Designing a minibinder for a BFN domain-containing protein

The target is a BFN domain-containing protein from Micrococcales, and the sequence shown may be just one domain of it. The binding site is largely helical, with contributions from nearby strands and loops.

Target sequence: MRLLGVRVRLNAPEHEVLVILDEDAGERSLPIVIGPHEAVAIATVQAGMPMPRPGTHDLLVACVDAAGSGIRQVEITEVRGGTFIAEVVLQNGTRVDSRASDAIAVALRAKVDVWCAEDVLDDAAVVLDVDEDDREHVHLAGTLADDEADERVSEFREFLERVEPEDFSDRDESGS

Starting binder, with 63 residues and three helices: PSPREIIGKVEEYAELVYQDGDDNQIFLANDLIMMIKESDDGFEAWELFQMLFRLIIFVVENR

Co-folded model of the target and the binder:
Amino acid sequence: MRLLGVRVRLNAPEHEVLVILDEDAGERSLPIVIGPHEAVAIATVQAGMPMPRPGTHDLLVACVDAAGSGIRQVEITEVRGGTFIAEVVLQNGTRVDSRASDAIAVALRAKVDVWCAEDVLDDAAVVLDVDEDDREHVHLAGTLADDEADERVSEFREFLERVEPEDFSDRDESGS
Amino acid sequence: PSPREIIGKVEEYAELVYQDGDDNQIFLANDLIMMIKESDDGFEAWELFQMLFRLIIFVVENR
């Protein structure tokens, strides 16, 4: 079993969303196709973005803790016809069936490891070309003037106050 | 505002994420924009729009 790094990537030509689990001590990576909504649950943690209220995965972790156990780890145990099967492993030894995307989202919030069965890695892992420039983009984030950035956010907030759900369903009526 | 005006504003202000955000924040912005453009449910699109706004604020405040 191995520790995996977690990355989320948009596969630009197909607009396909991948979660990529990197082998901890090796060069193999496990790509899993997920939906864009499942990607939000993973990406919000990776982006460090605080949510105003706990999401479903946050609540799940909290409920397991409140019930007197905890999450020990998650495991990707099997792949069947392109579908990855996972388990959430509790500290008390109980194993709970899960989608791979949910197990990953839970592991990130509980700060536990993601493990993958060797036969899943053998069947579905790939070697990604890691010979990229490690100097990909020197983000020279010149700190823009904070008051200029605040003004732009205020303008955007004022725009938001004029936007309603009906505006996304706008209807250009013929003859109007 | 019209859907075209809304999309234009979304893309305009997402530039703050592209300039100052990390790769994970940029991915989240792009994923949200894609879902907004493809949604055929006005409340879903509006909720996604609010989440994108939160991301933009977070990026600006944590530069």
């Amino acid at each position: 079993m191995r520790l995996l790094g977690v990355r989320v990537r948009l596969n630009a030509p197909e607009h396909e969303v991948l979660v990529i689990l990197d082998e901890d001590a090796g060069e193999r990576s496990l790509p899993i196709v997920i939906g864009p909504h499942e990607a939000v649950a993973i990406a919000t943690v990776q982006a460090g973005m605080p949510m105003p209220r706990p999401g479903t995965h946050d609540l799940l972790v909290a409920c397991v803790d409140a019930a007197g156990s905890g999450i020990r780890q998650v495991e990707i145990t099997e792949v069947r016809g392109g579908t990855f099967i996972a388990e959430v492993v509790l500290q008390n030894g109980t194993r709970v069936d899960s989608r791979a995307s949910d197990a990953i989202a839970v592991a990130l919030r509980a700060k536990v490891d993601v493990w993958c069965a060797e036969d899943v890695l053998d069947d579905a892992a790939v070697v990604l070309d890691v010979d990229e420039d490690d100097r990909e983009h020197v983000h020279l984030a010149g700190t823009l003037a904070d008051d200029e950035a605040d003004e732009r956010v205020s303008e955007f907030r004022e725009f938001l106050e004029r936007v309603e759900p009906e505006d996304f369903s706008d209807r250009d009526e013929s003859g109007s | 505002p019209s859907p075209r005006e809304i999309i234009g504003k979304v893309e305009e202000y997402a530039e703050l994420v592209y300039q100052d955000g990390d790769d994970n924040q940029i991915f989240l912005a792009n994923d949200l924009i894609m879902m907004i453009k493809e949604s055929d449910d006005g409340f879903e699109a509006w909720e996604l729009f609010q989440m994108l706004f939160r991301l933009i604020i977070f990026v600006v405040e944590n530069r």

In the starting complex, binder helix 2 lies against the target helix running from Pro36 to Ala47 and reaches the strand residues beside it. Binder helices 1 and 3 meet the target's C-terminal region, including Phe156, Phe159 and Phe168. All structures and effects come from computed predictions, not from measurements. Each design is made from and compared with the baseline, the best design so far, which at first is the starting binder. Replacements always refer to binder residues.

1. Leu28→Met in helix 2 and Phe43→Tyr in helix 3 together lower predicted affinity. Leu28 sits among the target's Val40, Ala43, Thr44 and Met49, whereas methionine keeps only Ala43 and Thr44. The binder's neighbouring Phe27 also loses touch with target Val8, Ala39 and Ala43. Either ring at position 43 meets target Pro165, so disturbed packing along helix 2 is the likelier cause, though the replacements are not tested separately. The baseline stays.

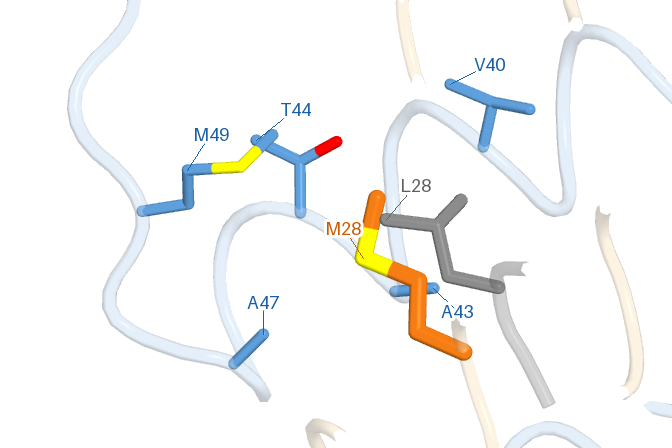
Leu28→Met beside target Val40, Ala43, Thr44 and Met49, with the old side chain in gray, the new one in orange and target residues in blue. In every panel, a dashed line is a polar contact in that particular model; the description keeps to bonds found in a majority of the models.

2. With Tyr13→Asp in helix 1 and Ile57→Tyr in helix 3, the design is expected to be a far weaker binder. In the baseline, Tyr13 rests against target Arg152 and Phe156, and Ile57 against target Val153. The variant cannot be placed reliably on the target, so its contacts are unknown. A short, charged aspartate may suit the surface of Phe156 poorly, or tyrosine may be too bulky at position 57. Neither replacement is kept.

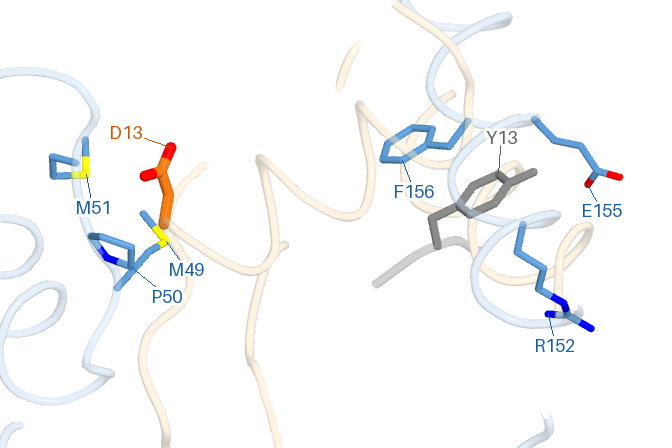
Tyr13→Asp, with the variant laid onto the baseline's pose, near target Arg152, Glu155 and Phe156.

3. Asp20→Phe in helix 1 and Trp46→Tyr in helix 3 are together expected to enhance affinity. Asp20 has no consistent partner on the target, while phenylalanine reaches target Ala149. Tyrosine at position 46 preserves the contacts tryptophan makes with target Val163, Glu164, Pro165 and Phe168. Added nonpolar contact at position 20 is a plausible explanation, but the smaller ring at 46 could also contribute. Both replacements enter the baseline.

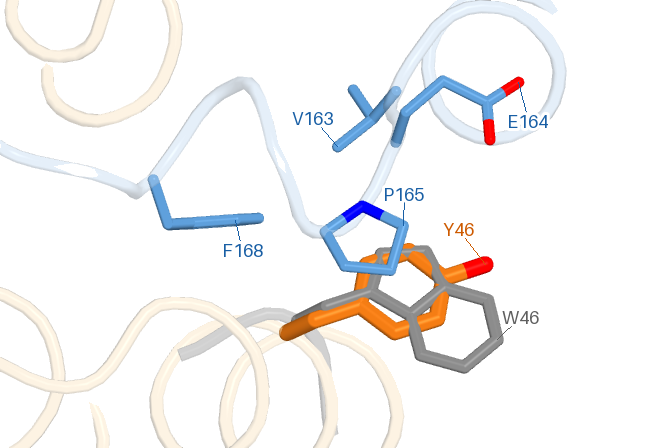
Trp46→Tyr with target Val163, Glu164, Pro165 and Phe168.

4. Ile6→Val in helix 1 and Glu61→Gln in helix 3 leave predicted affinity about the same. Isoleucine touches target Phe159, Asp167 and Phe168, and the shorter valine retains only Phe168. Neutral glutamine gives up the salt bridge between binder Glu61 and target Arg157. Exposed salt bridges often add little because water solvates the separated charges well, which may be the case here. The baseline is retained.

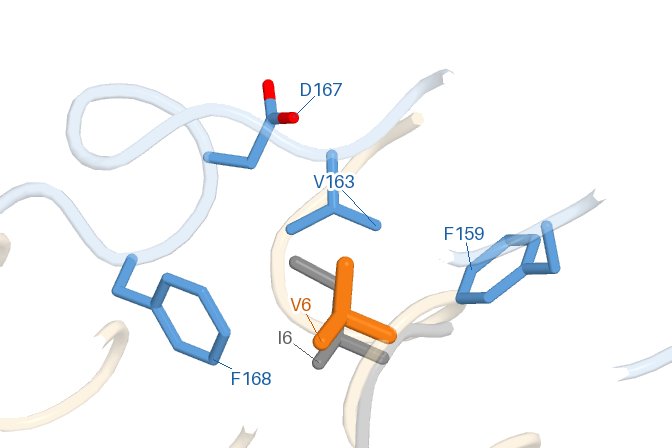
Ile6→Val near target Phe159, Val163, Asp167 and Phe168.

5. After Lys9→Arg in helix 1 and Glu38→Asp in helix 2, predicted affinity is essentially unchanged. Arginine lies against target Phe159 as lysine does, although it comes close to the like charge of target Arg162. Aspartate keeps glutamate's hydrogen bond to target His15 but loses the packing against it. Each replacement preserves both charge and an existing interaction, which probably accounts for the tolerance. Neither is carried forward.

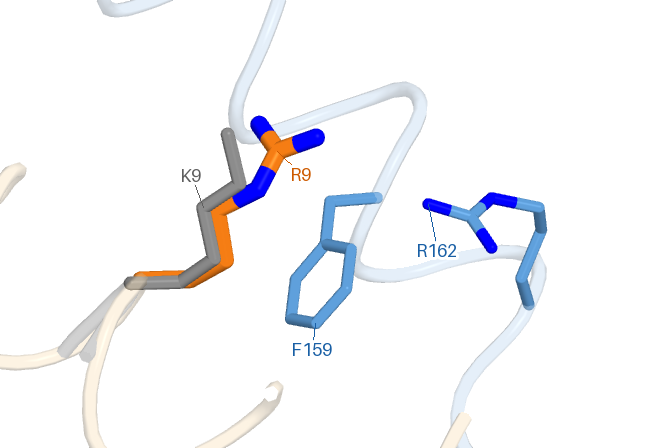
Lys9→Arg beside target Phe159 and Arg162.

6. Phe27→Leu, alone in helix 2, is expected to reduce affinity. The phenyl ring spans the target's strand residues Val8, Arg9, Leu10 and Val17 and its helix residues Ala39 and Ala43. Leucine only grazes Val8. Both side chains are hydrophobic, so the result suggests that this hollow between strand and helix needs the reach and flat face of a ring as well. Phe27 stays in the baseline.

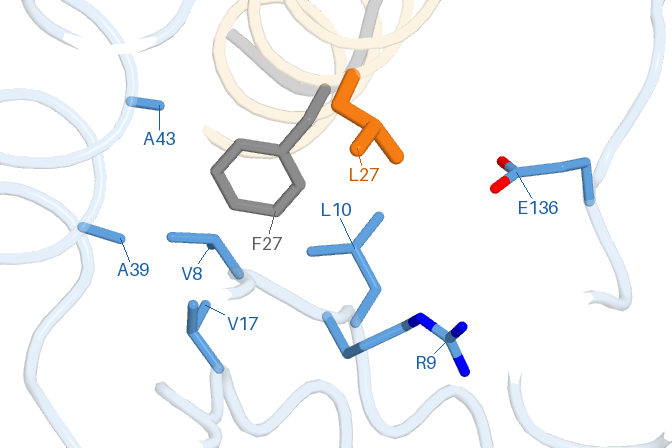
Phe27→Leu among target Val8, Arg9, Leu10, Val17, Ala39 and Ala43.

7. The design with Ile6→Lys in helix 1 and Asp23→Ser in helix 2 is expected to bind about as well as the baseline. Lysine loses isoleucine's contacts with target Phe159 and Phe168 but forms a salt bridge with target Asp167. Position 23 has no lasting target contact with either side chain. The new charge pair may offset the lost packing, or position 6 may simply matter little. The baseline does not change.

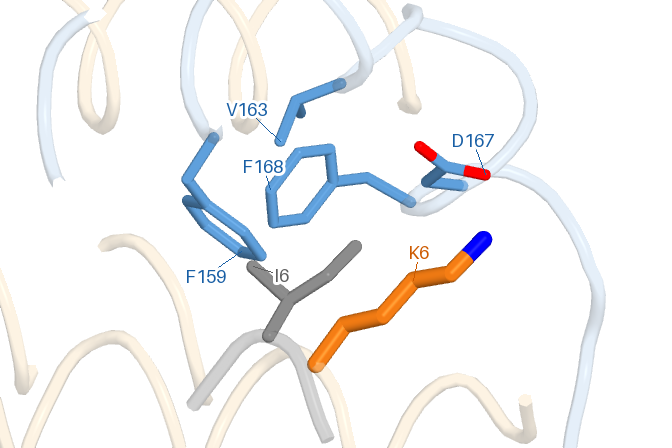
Ile6→Lys with target Phe159, Val163, Asp167 and Phe168.

8. Ile6→Val on its own makes no appreciable difference to predicted affinity. As in design 4, valine keeps target Phe168 and lets go of Phe159 and Asp167. Testing it alone shows that the earlier result is unlikely to hide a gain at one position cancelled by a loss at the other. The baseline keeps isoleucine.

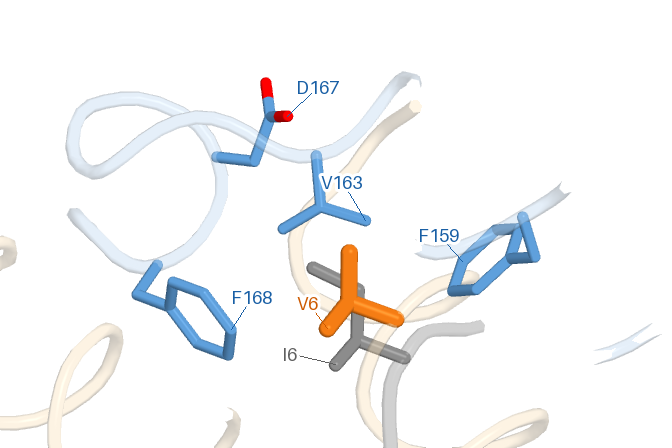
Ile6→Val as a single replacement, beside target Phe159, Val163, Asp167 and Phe168.

9. Combining Phe27→Ser in helix 2 with Phe43→Leu in helix 3 gives a much lower predicted affinity. Serine makes a hydrogen bond to the backbone of target Val8, but the ring's broad packing across strand and helix is gone. Leucine at position 43 also loses the contact with target Pro165. Design 6 makes position 27 the leading suspect, since a small polar group is unlikely to make up for so much buried surface, though position 43 may add to the loss. Both replacements are dropped.

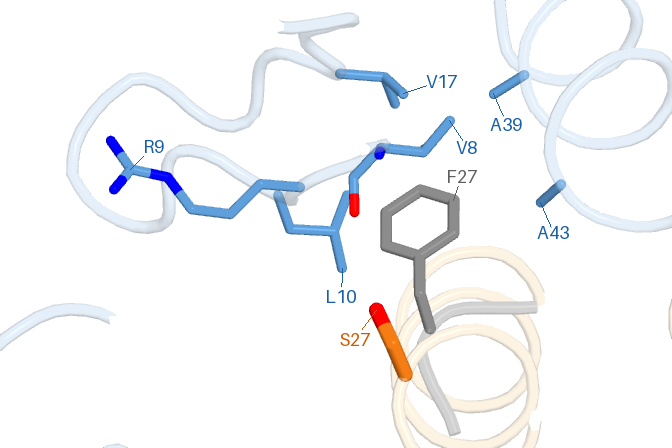
Phe27→Ser among target Val8, Arg9, Leu10, Val17, Ala39 and Ala43.

10. With Glu15→Asp in helix 1, predicted affinity holds steady. Glutamate only brushes target Val138, and the shorter aspartate has no regular contact. At the rim of the interface, with the charge preserved, there is apparently little to lose. The baseline keeps Glu15.

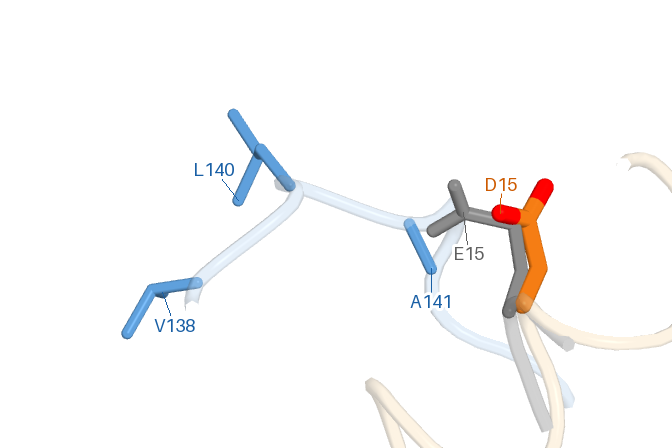
Glu15→Asp near target Val138, Leu140 and Ala141.

11. Asp31→Leu in helix 2 is expected to make a far stronger binder. Aspartate touches only target Pro36, whereas leucine fits against Pro36, Ala39 and Val40. This nonpolar face of the target helix offers a carboxylate little in exchange for the water it must shed. Leucine probably both removes that penalty and adds hydrophobic packing. The binder's Glu61 loses its salt bridge to target Arg157, again suggesting that this pair is dispensable. Leu31 joins the baseline.

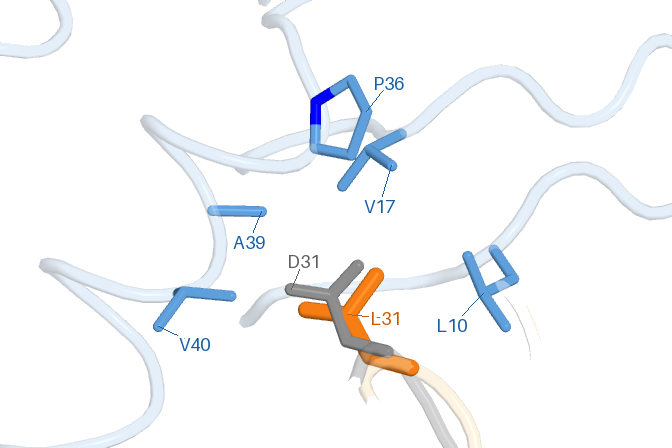
Asp31→Leu with target Leu10, Val17, Pro36, Ala39 and Val40.

12. Asn24→His in helix 2 and Tyr46→His in helix 3 give a predicted affinity similar to the baseline's. His24 loses asparagine's hydrogen bond to the backbone of target Gln46, but still touches that residue and adds target Ala47. Binder His46 keeps tyrosine's contacts with target Val163, Glu164, Pro165 and Phe168 and gains a hydrogen bond to the Val163 backbone. The changes may balance, or each may be minor. Neither is adopted.

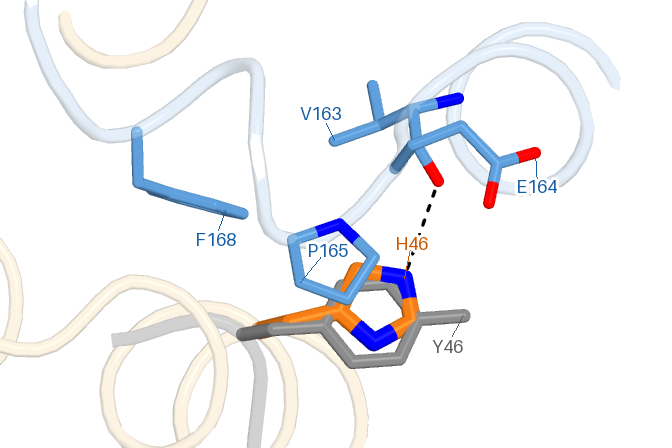
Tyr46→His beside target Val163, Glu164, Pro165 and Phe168.

13. Leu31→Ile and Met35→Trp, both in helix 2, are expected to reduce affinity sharply. Isoleucine touches target Val17 in place of leucine's partners Pro36, Ala39 and Val40. Tryptophan meets the same target residues as methionine: Pro36, His37 and Val40. Isoleucine branches closer to the backbone than leucine and may fit poorly, or the large indole one turn away may displace the helix. This pair cannot distinguish the two explanations, and the baseline keeps Leu31 and Met35.

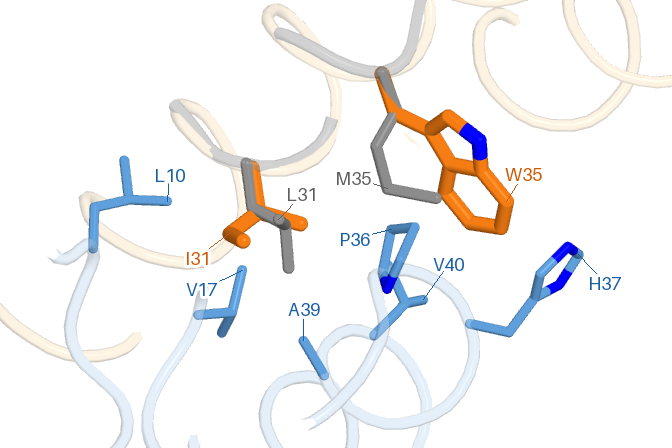
Leu31→Ile and Met35→Trp with target Val17, Pro36, His37, Ala39 and Val40.

14. Tyr13→Ile in helix 1 leaves predicted affinity about where it is. Tyrosine contacts target Arg152, Glu155 and Phe156, and isoleucine retains Arg152 and Phe156. A nonpolar side chain without a ring therefore seems sufficient here. This fits the idea that aspartate suits the position poorly in design 2, without proving it. Tyr13 remains in the baseline.

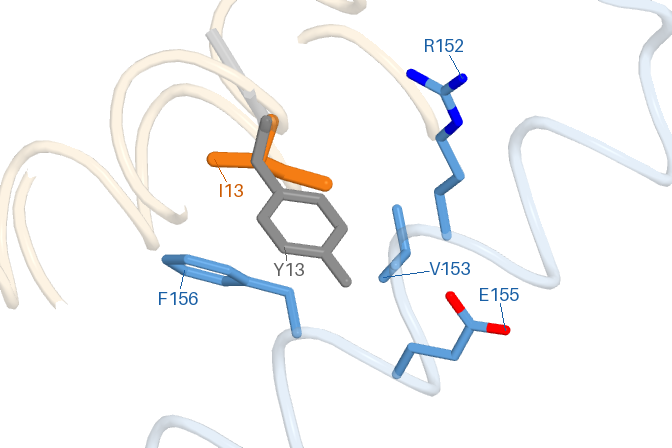
Tyr13→Ile near target Arg152, Val153, Glu155 and Phe156.

15. With Pro3→Arg in helix 1 and Phe49→Thr in helix 3, predicted affinity is higher. Proline touches target Asp170 and Arg171, whereas arginine lies against target Phe168 and forms a backbone-to-backbone hydrogen bond with target Asp167. Unlike proline, arginine has a backbone NH, which may allow that bond. Threonine, meanwhile, gives up the ring's packing with target Phe156, Phe159, Leu160, Val163 and Phe168, keeping only faint contact with Leu160 and Phe168. The contacts do not explain why this loss is tolerated, and neither replacement can be credited alone. Both pass into the baseline.

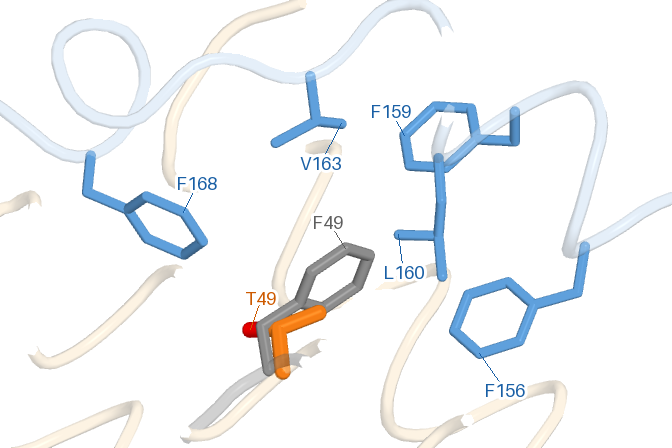
Phe49→Thr among target Phe156, Phe159, Leu160, Val163 and Phe168.

16. Arg63→Asn, at the binder's C-terminus, is expected to have little effect on affinity. Arginine forms salt bridges with target Asp146 and Asp150 and a hydrogen bond to the Asp146 backbone, while asparagine makes no persistent contact. Chain ends tend to be mobile and exposed to water, which may be why these interactions seem to count for so little. The baseline keeps Arg63.

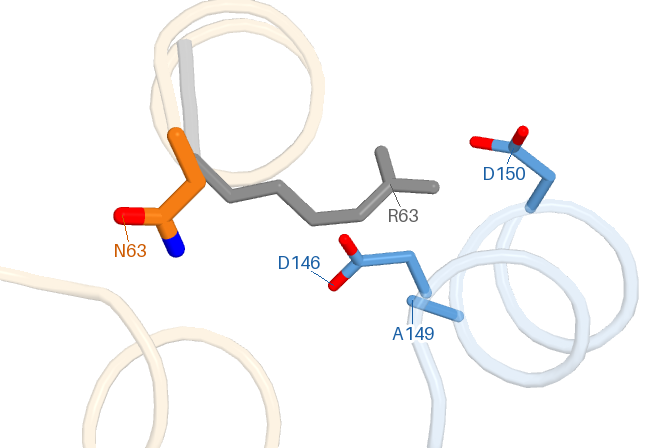
Arg63→Asn beside target Asp146, Ala149 and Asp150.

The best of the series is design 15, which carries Pro3→Arg, Asp20→Phe, Asp31→Leu, Trp46→Tyr and Phe49→Thr. Its interface is modelled with confidence, and its predicted affinity is far higher than that of the starting binder.

Final sequence: PSRREIIGKVEEYAELVYQFGDDNQIFLANLLIMMIKESDDGFEAYELTQMLFRLIIFVVENR

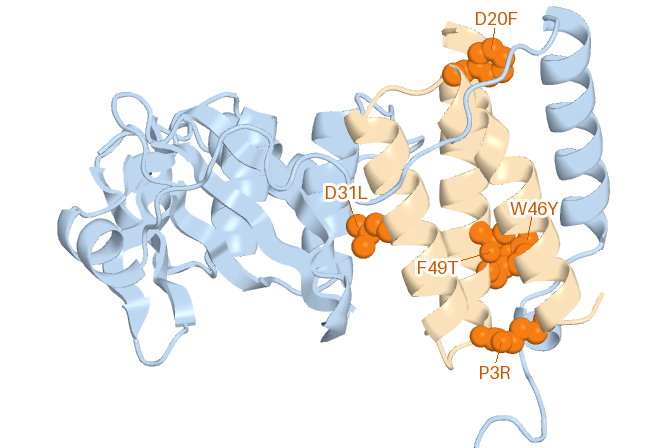
The whole final complex, with the target in pale blue, the binder in pale orange and the side chains that differ from the start as orange spheres.

Against this target, the predictions most clearly favor well-fitted nonpolar side chains on binder helix 2. They favor phenylalanine at position 27, between the target's strands and helix, and leucine at position 31, against target Pro36, Ala39 and Val40. Smaller side chains at 27 and aspartate at 31 are best avoided. Paired replacements give less direct support for keeping the binder's Leu28, Met35, Phe43 and Ile57, and they warn especially against Ile31 with Trp35 and Asp13 with Tyr57.

Facing the target's C-terminal region, the predictions favor binder Phe20 together with Tyr46, and Arg3 together with Thr49, while either tyrosine or isoleucine serves at position 13. Binder positions 6, 9, 15, 23, 24, 38, 61 and 63 tolerate the replacements tried, even where a salt bridge is lost. Predicted affinity thus appears to depend more on the fit of the central nonpolar side chains than on charge pairs at the rim.